Changing a nanobody against an anti-sigma factor antagonist

The target is an anti-sigma factor antagonist from Cyanobacteriota, or possibly one domain of it: MALANNCEEILLRPQGCLDLRGGRWLQQQLESIAPRRYKFWVVDLSSVEFIDSSGLVALVGGLNAATQAGARLILCGLRPSAQLIFDITQLDRVFTIFETYEALLASLSIPEEVSLL

The starting nanobody, numbered sequentially along its chain, is: QVQLVESGGGLVQAGGSLRLSCAASGRTEGIIAMGWFRQAPGKEREFVAVVSVTPDKTDYAHSVKGRFTISRDNAKNTVYLQMNSLKPEDTAVYYCAVFEPTSIVFLDDYWGQGTQVTVSS

All structures and outcomes described here are predicted by a model, and none has been measured.

What happens with isoleucine in place of the binder's Lys57, in CDR2? The starting design, which serves as the parent, has no reliably modelled position on the target, so the lysine has no known partners. The replacement is computed to be unfavorable. The mutant cannot be placed reliably either, so contacts offer no explanation.

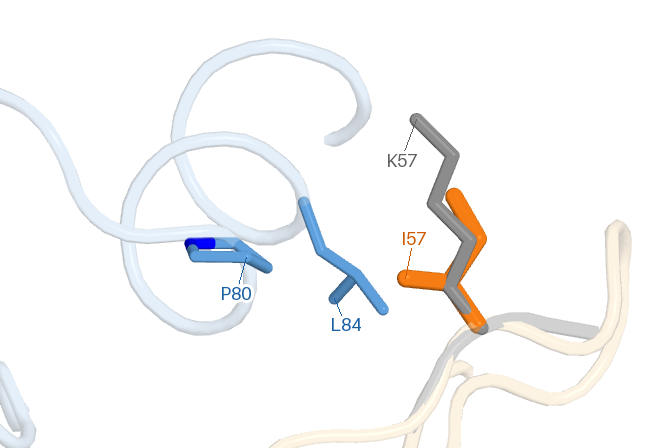
Isoleucine (orange) in place of Lys57 (gray) near the target's Pro80 and Leu84 (blue), with the parent overlaid on the mutant's pose. Throughout, dashed lines are the polar contacts of just the one model drawn; the text counts only contacts that most of the models share.

How does the binder fare with serine in place of Ile32 in CDR1 and asparagine in place of Asp59 in CDR2? Neither original residue has dependable contacts. Computed binding goes down. The pair removes a hydrophobic side chain and a negative charge, but their effects cannot be separated.

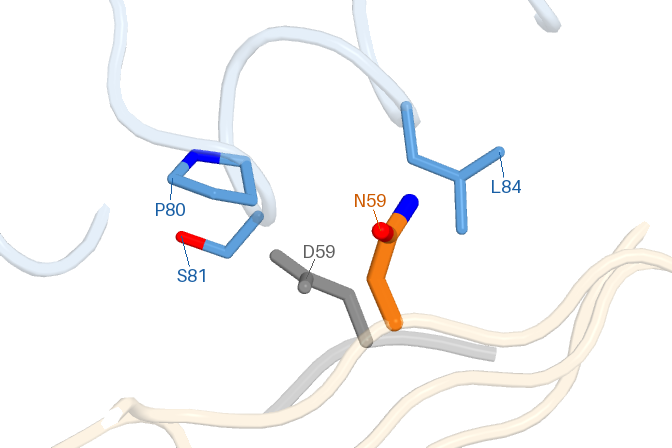
Asparagine in place of Asp59, with the target's Pro80, Ser81 and Leu84.

What about leucine in place of Ile32, together with tryptophan in place of Phe106 in CDR3? Again, the parent's contacts are unknown. This combination is predicted to weaken binding. Both positions stay hydrophobic, and the complex remains too uncertain to show which change in shape matters.

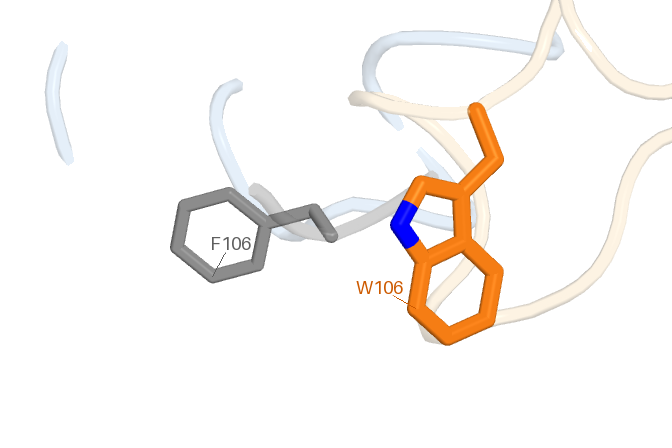
Tryptophan in place of Phe106, with the parent overlaid on the mutant's pose and no target residue near enough to draw.

What does lysine in place of Asp109 do? This CDR3 aspartate has no established partner on the target. The charge reversal is computed to be unfavorable, and no trustworthy arrangement emerges to say why.

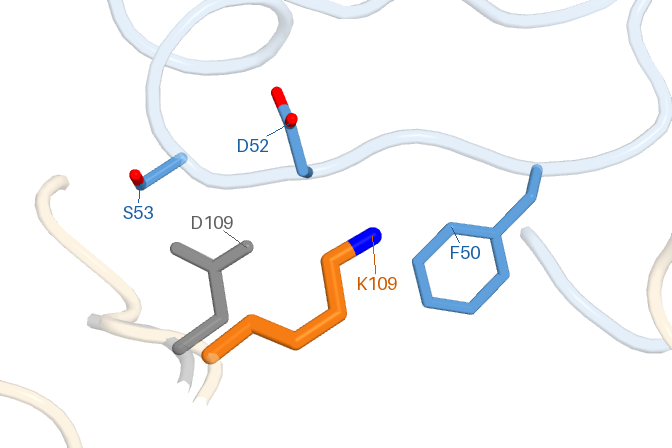
Lysine in place of Asp109, with the target's Phe50, Asp52 and Ser53.

How does aspartate in place of Ser52 compare with the parent? What this CDR2 serine touches is unresolved. Computed binding falls with the added negative charge, and the binder's placement stays in doubt.

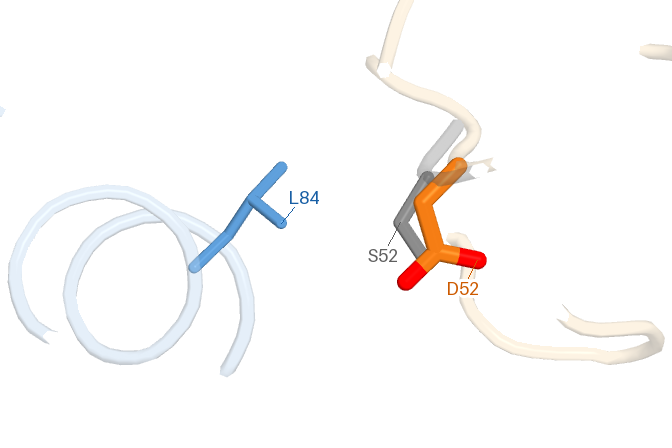
Aspartate in place of Ser52 near the target's Leu84, with the parent overlaid on the mutant's pose.

What follows from arginine in place of Ser52 and lysine in place of Phe106? Neither old side chain can be assigned contacts. The two positive charges together are predicted to weaken binding. With no credible interface to inspect, neither can be singled out.

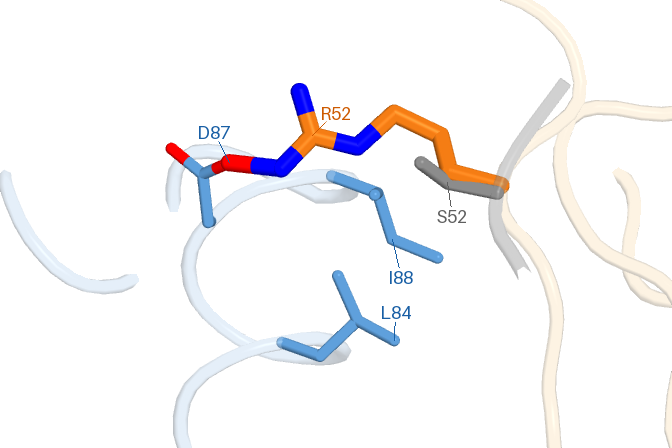
Arginine in place of Ser52, with the target's Leu84, Asp87 and Ile88.

What if CDR3 has tyrosine in place of Phe106 and serine in place of Leu107? The partners of these hydrophobic neighbors are uncertain in the parent. The pair is computed to be unfavorable. The loop becomes more polar, but no reliable contacts link that to the outcome, and the starting design remains the parent.

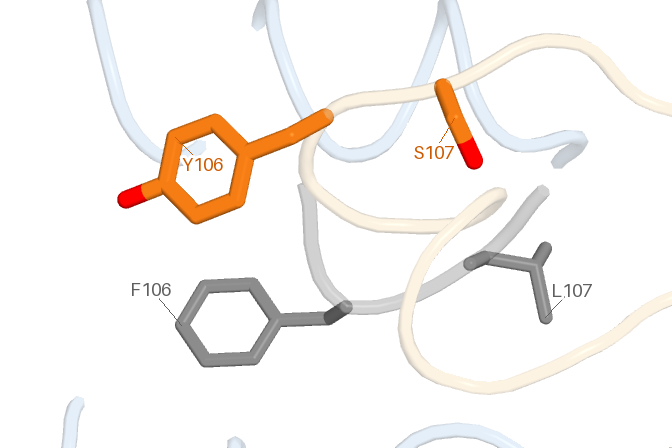
Tyrosine in place of Phe106 and serine in place of Leu107, with the parent overlaid on the mutant's pose and no target residue within range.

What comes of leucine in place of Ala33, in CDR1? The small alanine has no assignable contacts. Computed binding rises sharply, and this mutant becomes the parent. The binder now takes up a well-defined position, with Leu33 against the target's Phe50, in a loop, and Ile85, in a helix. Leucine probably reaches a hydrophobic patch that alanine is too short to cover, helping to anchor the complex.

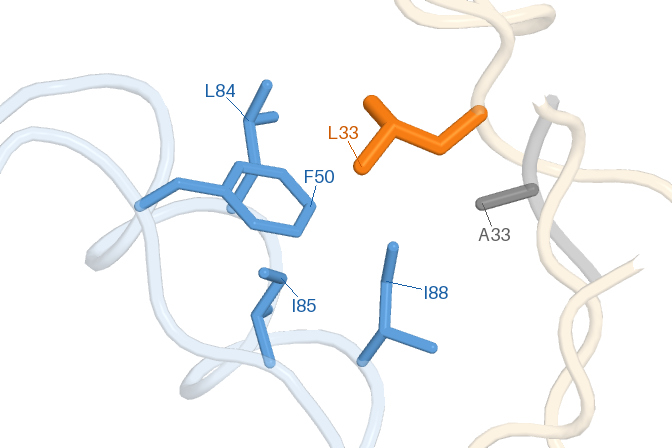
Leucine in place of Ala33, with the target's Phe50, Leu84, Ile85 and Ile88.

What is the effect of threonine in place of Val53 in CDR2, along with leucine in place of Pro101 in CDR3? The valine makes no consistent contact, and the proline just grazes the target's Ile88. Predicted binding weakens, so both are dropped. Thr53 also lacks a steady partner, while Leu101 only brushes the target's Ile88 and Thr89. Elsewhere, the binder's Leu33 loses the target's Phe50, and its Glu44 no longer rests against the target's Arg21. Removing the rigid proline may shift the loop, though the threonine could also be responsible.

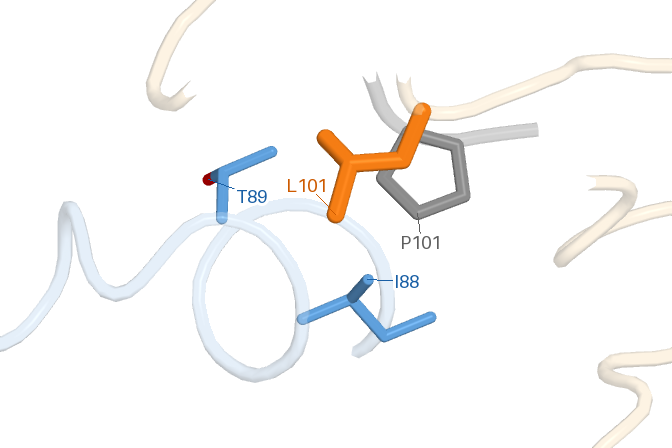
Leucine in place of Pro101, with the target's Ile88 and Thr89.

What does arginine in place of Pro55 bring? In the parent, this CDR2 proline has no regular contact with the target. Computed binding is essentially unchanged, and the parent is kept. Arg55 does form a salt bridge with the target's Asp87. Its benefit may be offset by the cost of taking the charges out of water and giving up proline's rigidity.

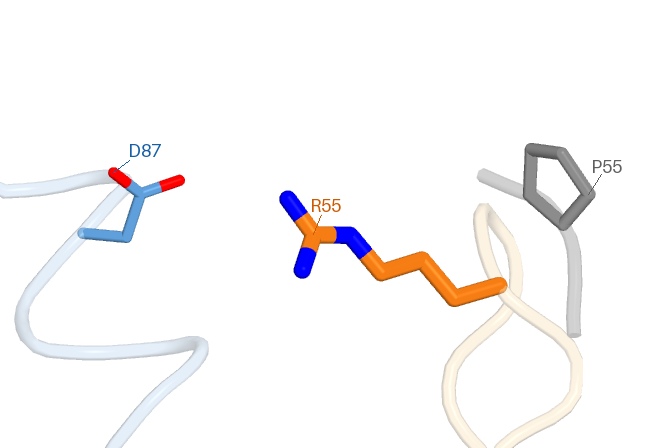
Arginine in place of Pro55, with the target's Asp87.

How does isoleucine in place of Lys57 behave now that Leu33 is present? Here the lysine lies against the target's Leu84. The replacement is predicted to strengthen binding greatly and is carried forward. Ile57 touches both Pro80 and Leu84 on the target helix, a nonpolar surface that plausibly suits it better than a charged side chain.

The interface also adjusts elsewhere. The binder's Val105 gains a backbone hydrogen bond to the target's Ser53, and its Phe106 gains the target's Leu56 and Thr89. Meanwhile Leu33 loses the target's Phe50, and the binder's Asp59 loses the target's Pro80. Since the same replacement is unfavorable in the starting design, its value appears to depend on Leu33 first settling the binder in position.

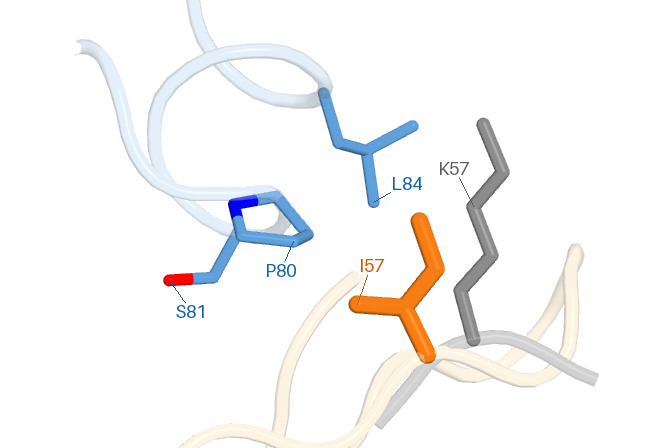
Isoleucine in place of Lys57, with the target's Pro80, Ser81 and Leu84.

What happens with glutamine in place of Asp59? The aspartate sits against the target's Arg79 and Ser81, hydrogen bonding to both the side chain and the backbone of that serine. Computed binding drops steeply, and the binder can no longer be placed reliably. A short, negative side chain is well suited to accepting hydrogen bonds at the start of a helix, near an arginine. Glutamine, being longer and neutral, probably cannot reproduce this arrangement.

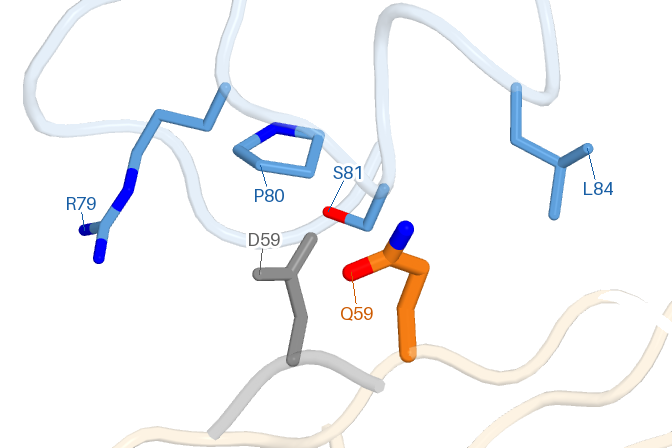
Glutamine in place of Asp59, with the target's Arg79, Pro80, Ser81 and Leu84.

And if glutamine in place of Asp59 comes with tyrosine in place of Phe106? Asp59 has the contacts just described, while the phenylalanine nestles among the target's Leu56, Val57, Val60, Thr89 and Leu91. The pair is computed to be strongly unfavorable, and the complex loses its definition. A hydroxyl might fit poorly in that largely hydrophobic pocket, but the glutamine alone causes a large loss, so the tyrosine's own effect is unknown.

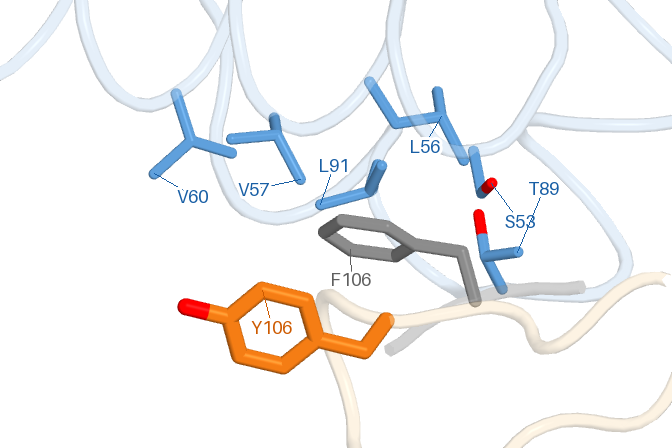
Tyrosine in place of Phe106, with the target's Ser53, Leu56, Val57, Val60, Thr89 and Leu91.

What about tyrosine in place of Leu33, with asparagine in place of Asp59? The leucine touches the target's Ile85, and the aspartate engages its Arg79 and Ser81. Together the replacements are predicted to weaken binding severely, leaving no dependable complex. Asparagine keeps aspartate's size without its charge, and tyrosine is bulkier than leucine. Either change could be the cause, and the parent stays.

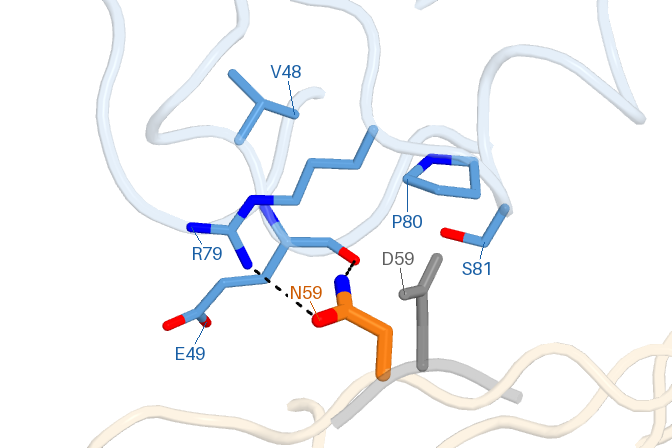
Asparagine in place of Asp59, with the target's Val48, Glu49, Arg79, Pro80 and Ser81.

How does leucine in place of Ile32 fare alongside tyrosine in place of Phe99, in CDR3? The isoleucine contacts the target's Ile88, and the phenylalanine its Phe50. The combination is computed to be favorable and becomes the parent. Leu32 keeps the target's Ile88 and adds Leu84, while Tyr99 stays on Phe50. Leucine's different branching may cover more of the helix, but neither replacement is tested alone, so the credit belongs to the pair.

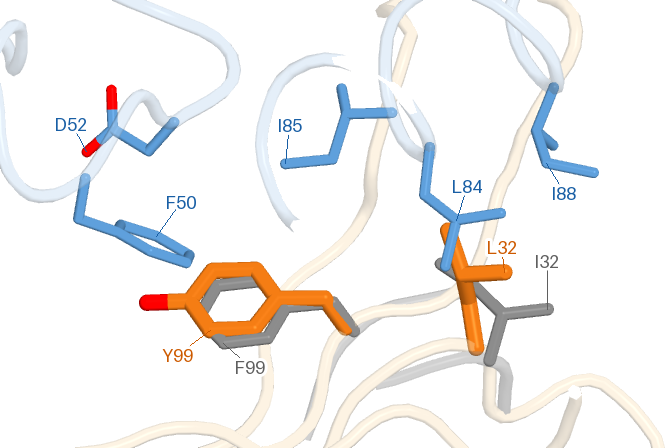
Leucine in place of Ile32 and tyrosine in place of Phe99, with the target's Phe50, Asp52, Leu84, Ile85 and Ile88.

What does phenylalanine in place of Leu33 do? In this parent, the leucine touches both Phe50 and Ile85 of the target. Computed binding goes down by a wide margin, so leucine stays. Phe33 keeps the target's Ile85 and reaches Ser81 and Leu84, but loses Phe50, which the binder's Val50 now contacts. The rigid ring probably fits this space poorly and nudges the binder aside, despite touching more residues.

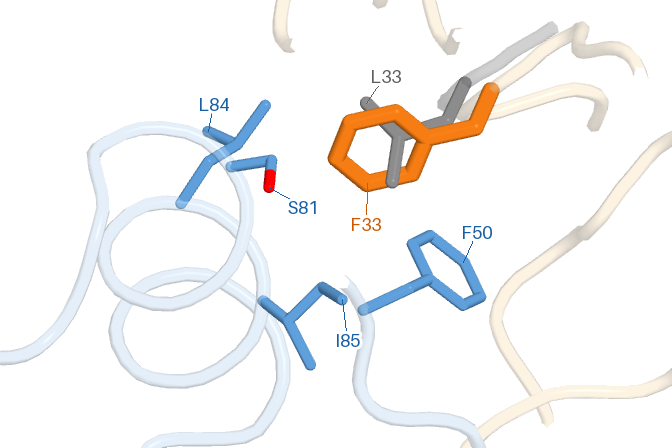
Phenylalanine in place of Leu33, with the target's Phe50, Ser81, Leu84 and Ile85.

What results from asparagine in place of Ser52 and phenylalanine in place of Leu107? The serine makes only glancing contact with the target's Leu84. The leucine lies against the target's Ile85, and its backbone hydrogen bonds to the target's Ser53. This mutant is predicted to bind much more weakly and is discarded. Its position on the target becomes uncertain. Both new side chains are larger and might crowd the interface, though their contributions cannot be told apart.

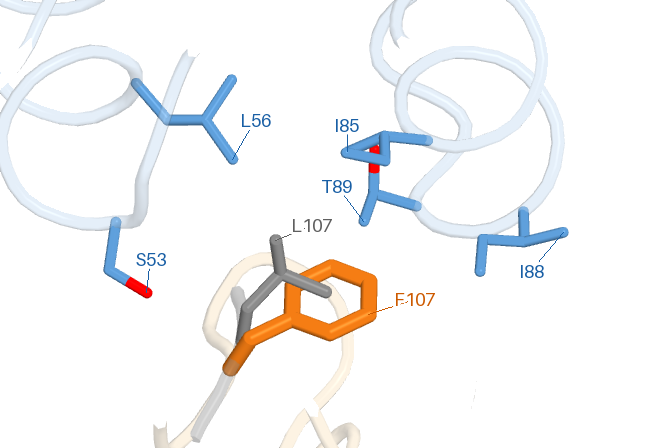
Phenylalanine in place of Leu107, with the target's Ser53, Leu56, Ile85, Ile88 and Thr89.

The best design carries Leu32, Leu33, Ile57 and Tyr99. It has a confidently modelled interface and far stronger predicted binding than the starting nanobody. Its sequence is: QVQLVESGGGLVQAGGSLRLSCAASGRTEGILLMGWFRQAPGKEREFVAVVSVTPDITDYAHSVKGRFTISRDNAKNTVYLQMNSLKPEDTAVYYCAVYEPTSIVFLDDYWGQGTQVTVSS

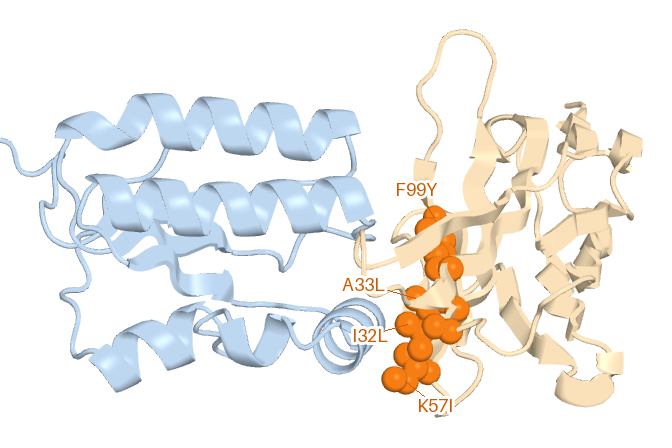
The whole final complex, with the target pale blue, the binder pale orange and the side chains that differ from the start as orange spheres.

Against this target, the predictions favor medium-sized aliphatic side chains along the helix bearing Pro80, Leu84, Ile85 and Ile88. The binder's Leu33 bridges the target's Ile85 and Phe50, Ile57 covers Pro80 and Leu84, and Leu32 spans Leu84 and Ile88. The binder's aromatic Phe37, Phe47 and Tyr99 gather around the target's Phe50. In CDR3, Phe106 sits among the target's Leu56, Val57, Thr89 and Leu91, and Leu107 meets Ile85, although neither position is tested alone.

On the polar side, the predictions favor keeping the binder's Asp59, which in the best design hydrogen bonds to the target's Ser81 and forms a salt bridge with Arg79. The binder's Glu44 pairs with the target's Arg21, and the backbone at binder positions 105 and 107 bonds to the target's Ser53. The predictions argue against an aromatic ring at binder position 33 or a longer, neutral residue at 59, and they show no clear reward for a salt bridge from position 55 to the target's Asp87.